Scientist: The target is a YtxH domain-containing protein from Methylobacterium, or possibly one domain of it: MNQNNEPPLDELTRLHAKTVAIGIVLGALIGRLAEESPEIREDVQQDVARILATMPAESPSEELVTAEVKRAAQILTSVSNA

The starting design is an 80-residue minibinder: SEELLREMIDKLREMVDLGERFLRAVFDIIREVERRYGPNTAAGRREIVRLVRRLPPERRDDIRRYARAAFEYVRVLRRQ

Here is the predicted structure of the unmutated complex.
Amino acid sequence: MNQNNEPPLDELTRLHAKTVAIGIVLGALIGRLAEESPEIREDVQQDVARILATMPAESPSEELVTAEVKRAAQILTSVSNA
Amino acid sequence: SEELLREMIDKLREMVDLGERFLRAVFDIIREVERRYGPNTAAGRREIVRLVRRLPPERRDDIRRYARAAFEYVRVLRRQ
């Protein structure tokens, strides 16, 4: 490896793992809070839609990302706090 | 290429920093509420929701920047 400290592919893997962890923790938190305030699930979905509306898709790849973000938001806001 | 890999790392670092900053703010709220109300109470959960909704505009901006960085990451992957 010609990179200092951490190999770049290992750093990339670690960063991807952190983005996954952020998503899981947020989904778990939403699930716990929704038991007392169920409206937050739809509120989060609406906020995601508002954010996506500020970044219109400029390519088929970005359209795919937008669709996957919407689907993931629905899934993550439906996580049960069992 | 090495330039592509560097761009990917830069965008992911930005995403992680913004996401962790937001989560830290939320967990600071949770810790304070649990100190006052005890752990895992209905009143505590309602208070957490109330306080998260009142987070300062900087935290809302962090989430928008997170989303923009994620889209830019996809652009980096697709341009190469």
């Amino acid at each position: 490896m010609n990179q200092n400290n951490e190999p770049p592919l290992d750093e990339l893997t670690r960063l991807h793992a952190k983005t996954v962890a952020i998503g899981i923790v947020l989904g778990a938190l939403i699930g716990r809070l929704a038991e007392e305030s169920p409206e937050i699930r739809e509120d989060v979905q609406q906020d995601v839609a508002r954010i996506l509306a500020t970044m219109p898709a400029e390519s088929p790849s970005e359209e795919l990302v937008t669709a996957e973000v919407k689907r993931a938001a629905q899934i993550l806001t439906s996580v049960s706090n069992a | 290429s090495e330039e592509l890999l560097r761009e990917m790392i830069d965008k992911l670092r930005e995403m992680v920093d913004l996401g962790e900053r937001f989560l830290r703010a939320v967990f600071d709220i949770i810790r304070e509420v649990e100190r006052r109300y005890g752990p895992n109470t209905a009143a505590g959960r309602r208070e957490i929701v109330r306080l998260v909704r009142r987070l300062p505009p900087e935290r809302r901006d962090d989430i928008r920047r997170y989303a923009r960085a994620a889209f830019e990451y996809v652009r980096v992957l697709r341009r190469q």

Where do they meet?

Colleague: The binder's first helix lies along the target's helical stretch from Pro8 to Leu29, while its second reaches from around target Leu33 to Thr66. All structures and outcomes here, whether gains, losses or ties, are computed rather than measured.

Scientist: Take p.Met8Arg/p.Arg78Glu. In the first helix, Met8 packs on target Leu12; in the second, Arg78 hydrogen-bonds to target Ser61. Keep this mutant or drop it?

Colleague: Keep it; predicted binding improves, making it the best design so far. Both new residues preserve those contacts, and binder Ile30 gains target Leu29. Glu78 sits near the like-charged target Glu62, so the gain has no obvious explanation, and neither mutation can take sole credit.

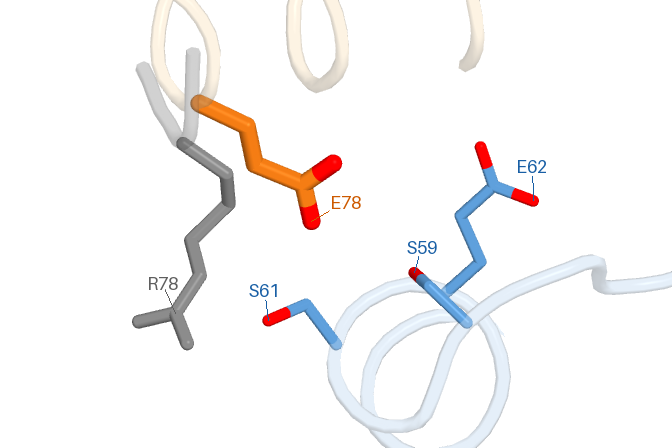
The p.Arg78Glu mutation near target Ser59, Ser61 and Glu62, with the old side chain gray, the new one orange and target residues blue. The close-ups each come from a single predicted structure, whose polar contacts are dashed; the discussion ignores those that don't recur across predictions.

Scientist: Characterise p.Phe71Arg/p.Glu78Asp. Second-helix Phe71 packs on target Leu52, Met55 and Val65, and Glu78 bonds to target Ser61.

Colleague: Predicted binding is about unchanged, so neither is adopted. Arg71 forms a salt bridge with target Glu62 and hydrogen-bonds to Thr66 and the backbone of Met55 and Pro56. Asp78 keeps its serine bond. New polar contacts may roughly offset lost hydrophobic packing.

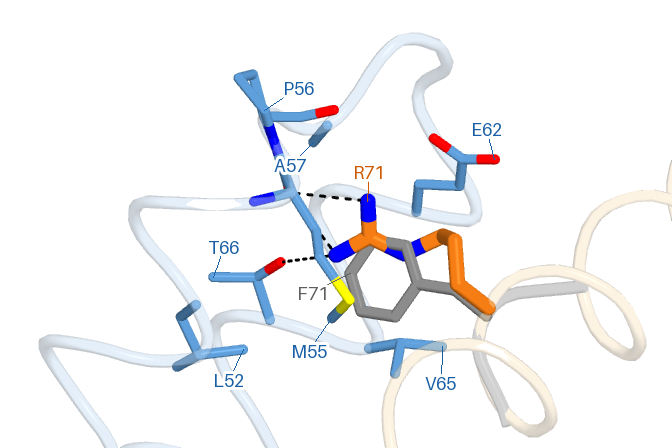
The p.Phe71Arg mutation among target Leu52, Met55, Pro56, Glu62, Val65 and Thr66.

Scientist: Does p.Leu5Phe/p.Arg13Thr give a stronger or weaker binder? In the first helix, Leu5 touches target Pro8 and Leu9, while Arg13 pairs with target Glu11 and rests on Leu15.

Colleague: Weaker, by prediction. Phe5 shifts to target Leu12, and Thr13 only grazes Leu15. The salt bridge from binder Glu20 to target Lys18 also goes. Losing two charge pairs plausibly loosens this helix.

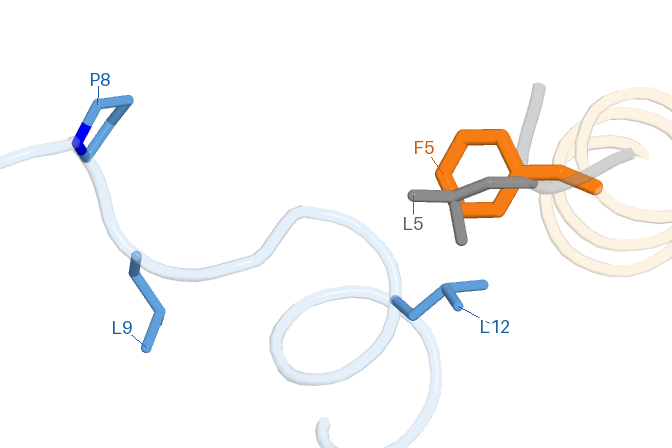
The p.Leu5Phe mutation beside target Pro8, Leu9 and Leu12.

Scientist: Does p.Ile9Tyr/p.Phe71Tyr match, exceed or fall short of the best design so far? First-helix Ile9 contacts target Pro8, Glu11 and Leu12, and Phe71 lies against target Leu52, Met55 and Val65.

Colleague: It falls far short in predicted binding. Tyr71 hydrogen-bonds to target Thr66 but leaves Leu52, and Tyr9 trades target Pro8 for Leu15. Binder Leu5 loses its packing and Arg13 its salt bridge, suggesting that the ring at position 9 disturbs its neighbours.

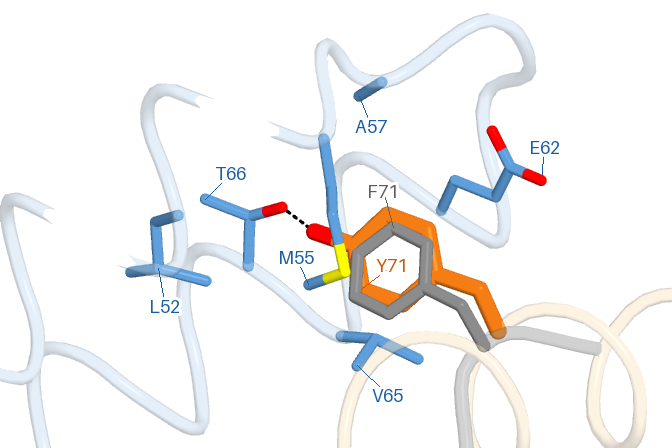
The p.Phe71Tyr mutation near target Leu52, Met55, Glu62, Val65 and Thr66.

Scientist: With p.Glu34Ile/p.Glu72Arg, does the binder attach better? These glutamates, one in each helix, have no steady target contact.

Colleague: Yes, it is predicted to attach better, and both are carried forward. Neither new residue makes steady contact either, though binder Arg53 gains target Ile40, and binder Val74 gains target Ser61 and Glu62. Removing negative charge may suit this acidic target, but the contacts don't settle the cause.

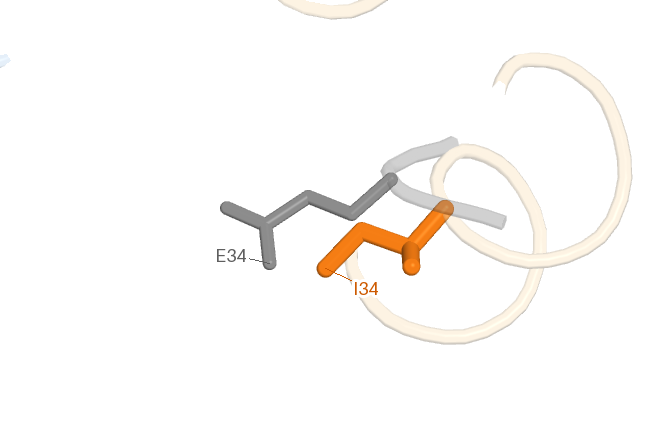
The p.Glu34Ile mutation, with no target residue close enough to draw.

Scientist: In the second helix, Ile63 packs on target Ile51 and Ala67 on target Met55. Would you keep p.Ile63Phe/p.Ala67Val?

Colleague: Drop it; computed binding suffers. Phe63 merely brushes target Val44, while Val67 takes over Ile51 and leaves Met55. Enlarging two residues a helical turn apart may shift how the helix sits, though either could be responsible.

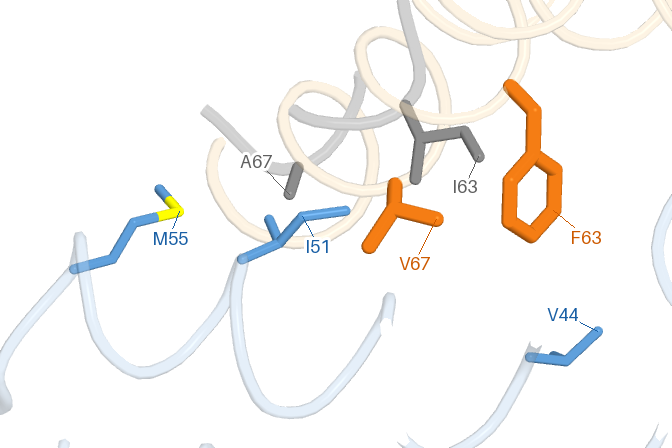
The p.Ile63Phe/p.Ala67Val mutations near target Val44, Ile51 and Met55.

Scientist: What is the outcome of p.Arg60Ala/p.Glu78Arg? Second-helix Arg60 pairs with target Asp47, close to Arg50. Glu78 now bonds to target Ser59 and packs on Ser61.

Colleague: Impaired binding is predicted, so both are set aside. Ala60 makes no steady contact, and Arg78 touches Ser61 without the Ser59 bond. Losing a salt bridge and a hydrogen bond probably outweighs any relief from repulsion by target Arg50.

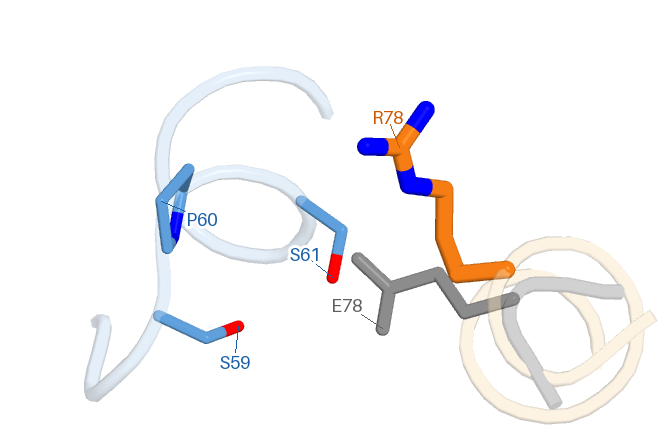
The p.Glu78Arg mutation beside target Ser59, Pro60 and Ser61.

Scientist: Stronger or weaker with p.Arg6Met/p.Val16Asp? In the first helix, Arg6 has no steady partner, and Val16 rests on target Leu15 and Lys18.

Colleague: Much weaker in the prediction, which yields no reliable bound arrangement. Asp16 is the likelier cause: burying a charge against leucine is costly even with a lysine nearby, and aspartate favors helices poorly.

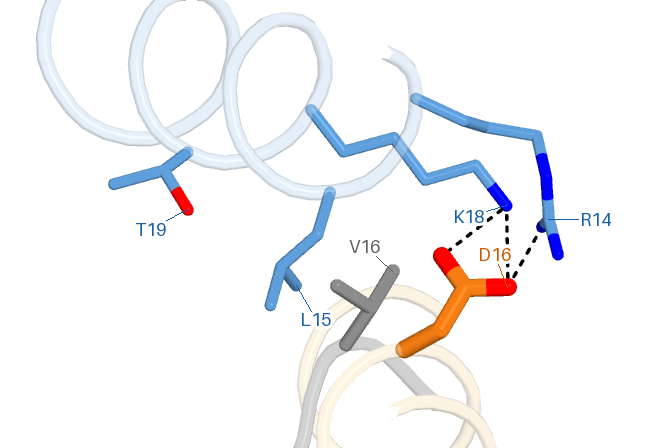
The p.Val16Asp mutation near target Arg14, Leu15, Lys18 and Thr19.

Scientist: How does p.Tyr73His/p.Glu78Asp compare with the best design so far? Second-helix Tyr73 hydrogen-bonds to target His16, and Glu78 to target Ser59.

Colleague: Its modelled binding falls far short. His73 hardly reaches His16, whereas Asp78 bonds to both target Ser59 and Ser61. Packing on target Ile40, Ile51 and Met55 is also reduced. Since Asp78 appeared in a neutral mutant earlier, suspicion falls on losing tyrosine's reach.

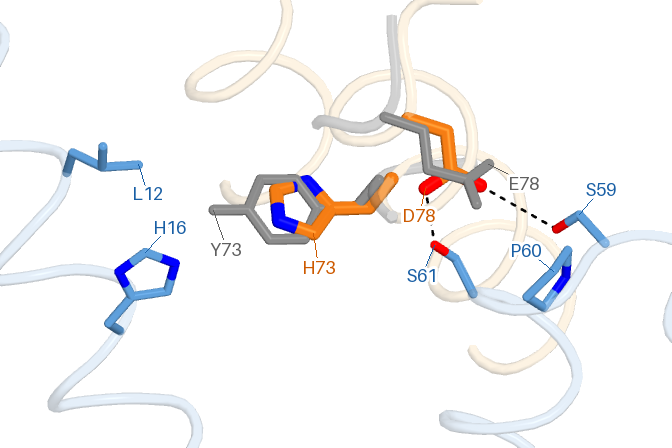
The p.Tyr73His/p.Glu78Asp mutations with target His16, Ser59 and Ser61.

Scientist: Does p.Arg8Met/p.Glu78Arg attach better? It restores two starting residues, where Arg8 now just grazes target Leu12 and Glu78 engages target Ser59 and Ser61.

Colleague: No, it is predicted to attach far less well. Met8 packs on Leu12 and Arg78 bonds to Ser59, so local contacts don't explain it, although contacts with target Ile22, Ile40 and Ile51 are lost elsewhere. The result supports keeping Arg8 and Glu78 together without separating their effects.

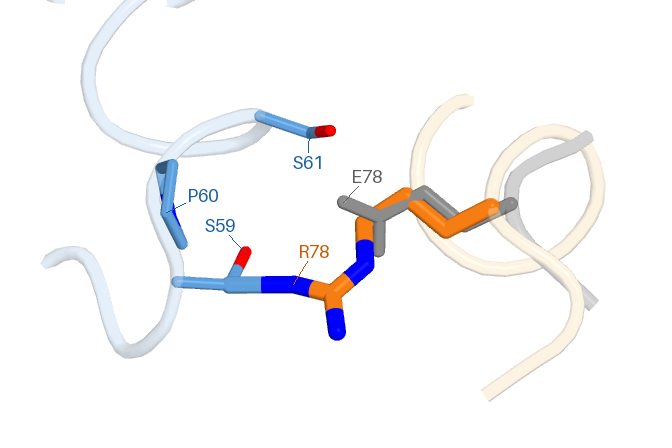
The p.Glu78Arg mutation alongside target Ser59, Pro60 and Ser61.

Scientist: Keep or drop p.Arg53Glu/p.Val74Phe? In the second helix, Arg53 touches target Ile40 and pairs with Asp43, while Val74 sits against target Ser61, Glu62 and Val65.

Colleague: Drop it; expected binding suffers. Glu53 puts a negative charge beside Asp43, and Phe74 finds no steady contact. Attraction turns to repulsion at one position, and the ring may be too large for the other.

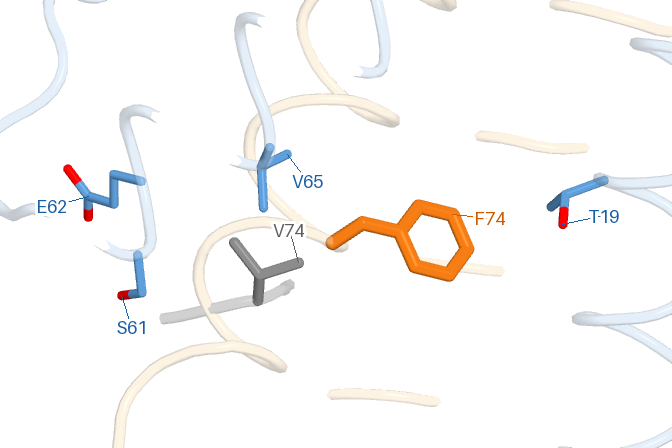
The p.Val74Phe mutation near target Thr19, Ser61, Glu62 and Val65.

Scientist: Describe the effect of p.Pro56Ile/p.Ile63Phe. Pro56, in the second helix, has no steady target contact, and Ile63 packs on target Ile51.

Colleague: Improved binding is predicted, and this becomes the best design so far. Ile56 packs on target Ile40 and Asp47, and Phe63 holds Ile51. Binder Arg60 also gains Ile51, and binder Arg64 bonds to target Thr54. Replacing proline may steady the helix while adding hydrophobic surface. Phe63 also appeared in a weaker mutant, so its effect may depend on its neighbours.

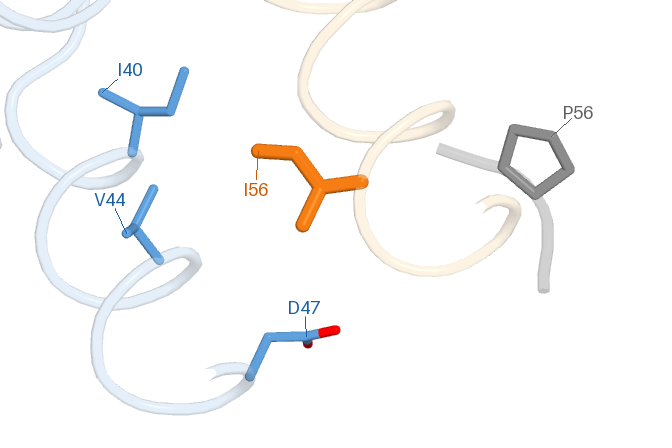
The p.Pro56Ile mutation near target Ile40, Val44 and Asp47, with the old binder overlaid on the new pose.

Scientist: Would you call p.Leu12Glu/p.Phe63Pro stronger or weaker? Binder Leu12, in the first helix, packs on target Leu15 and His16, and Phe63 on target Ile51.

Colleague: Far weaker by prediction, with no dependable placement on the target. Glutamate brings charge into hydrophobic packing, and proline interrupts a helix's backbone hydrogen bonds. Either could be enough.

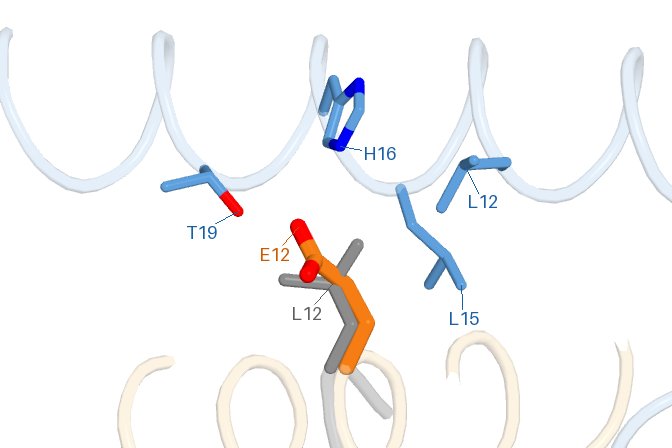
The binder's p.Leu12Glu mutation facing target Leu12, Leu15, His16 and Thr19.

Scientist: Where does p.Ile9Val/p.Phe22Leu stand against the best design so far? Ile9 touches target Pro8, Glu11 and Leu12; further along that helix, Phe22 touches target Leu26.

Colleague: It roughly retains the predicted binding and is not adopted. Val9 keeps all three contacts, while Leu22 has no steady partner. A smaller branched residue seems adequate at position 9, and the Leu26 contact may be dispensable or offset by small gains elsewhere.

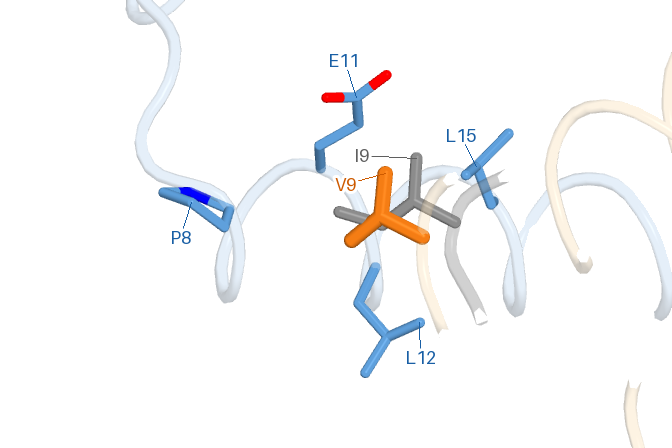
The p.Ile9Val mutation beside target Pro8, Glu11, Leu12 and Leu15.

Scientist: Is attachment better after p.Leu23Ile/p.Arg53Val? First-helix Leu23 packs on target Ile22, Val25 and Leu26, and Arg53 meets target Ile40 and Asp43.

Colleague: No, modelled attachment is much poorer. Ile23 keeps the same partners, but Val53 holds only Ile40, and binder Arg60 loses its bridge to target Asp47. The missing charge pairs are the likelier cause, though isoleucine's different shape could contribute.

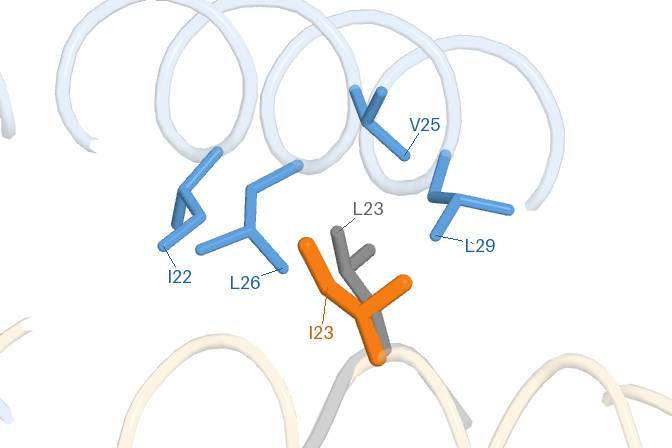
The p.Leu23Ile mutation against target Ile22, Val25, Leu26 and Leu29.

Scientist: Would you keep p.Glu20Asp/p.Glu78Ile? First-helix Glu20 pairs with target Lys18 and touches Ile22. Glu78 now bonds to target Ser59 and Ser61, including the latter's backbone.

Colleague: Drop it; predicted binding suffers greatly. Asp20 loses the salt bridge, apparently for lack of length. Ile78 touches Ser61, but its side chain cannot hydrogen-bond. Binder Ile56 loses its target contacts too.

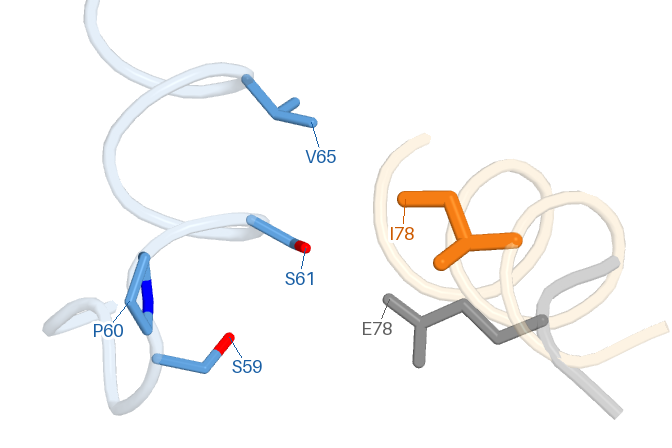
The p.Glu78Ile mutation near target Ser59, Pro60, Ser61 and Val65.

Scientist: Characterise p.Arg8Ile/p.Ile9Tyr. Arg8 packs on target Leu12, and Ile9 on target Pro8, Glu11 and Leu12.

Colleague: Computed binding is impaired, so neither is kept. Ile8 scarcely touches Leu12, Tyr9 again swaps target Pro8 for Leu15, and binder Leu5 loses target Leu9. The repeated disturbance suggests tyrosine fits poorly here, though it never appears alone.

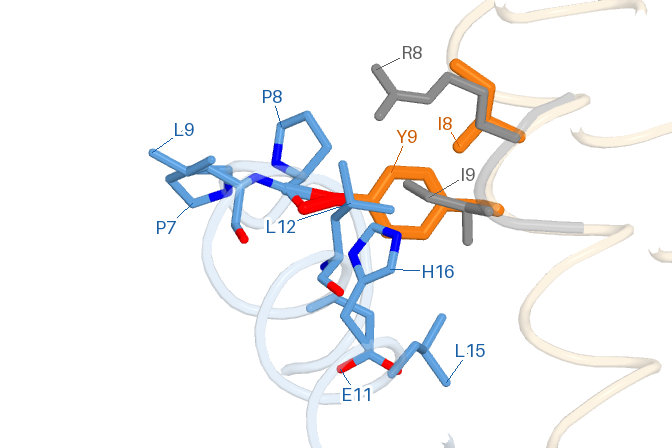
The p.Arg8Ile/p.Ile9Tyr mutations near target Pro8, Leu9, Glu11, Leu12 and Leu15.

Scientist: Which design is best overall?

Colleague: The one carrying p.Met8Arg/p.Glu34Ile/p.Pro56Ile/p.Ile63Phe/p.Glu72Arg/p.Arg78Glu. It is predicted to bind far better than the start, with a confidently modelled interface. Its sequence is: SEELLRERIDKLREMVDLGERFLRAVFDIIREVIRRYGPNTAAGRREIVRLVRRLIPERRDDFRRYARAAFRYVRVLERQ

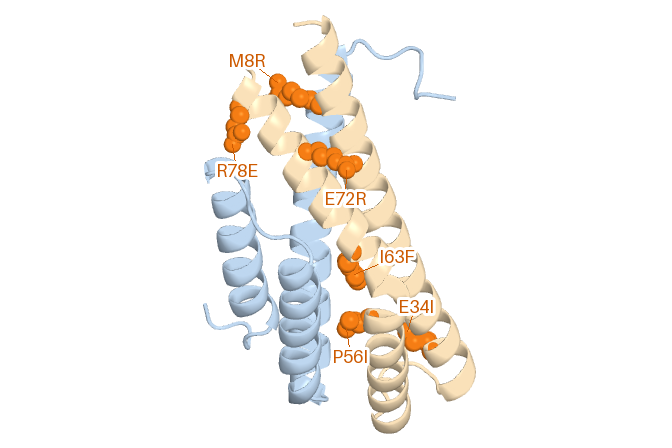
The final complex, with the target pale blue, the binder pale orange and side chains that differ from the start as orange spheres.

Scientist: What does this target want from a binder?

Colleague: Mutations came in pairs, so individual preferences are inferences. On the binder's first helix, the predictions favor a hydrophobic strip of Leu5, Ile9 or Val9, Leu12, Val16 and Leu23, edged by Arg13 and Glu20, long enough to reach target Glu11 and Lys18.

On the second, they favor Arg53 and Arg60 facing target Asp43 and Asp47, with Ile56 and Phe63 against target Ile40 and Ile51. Further along, they favor a small Ala67 by target Met55, Phe71 or possibly arginine, Tyr73 reaching target His16, a compact Val74, and Glu78 bonding to target Ser59 and Ser61. Binder Arg8, Ile34 and Arg72 accompany predicted gains for less clear reasons.

They disfavor acids at binder positions 12, 16 and 53, bulky rings at 9 and 74, proline within the second helix, and shortening the side chains that form salt bridges.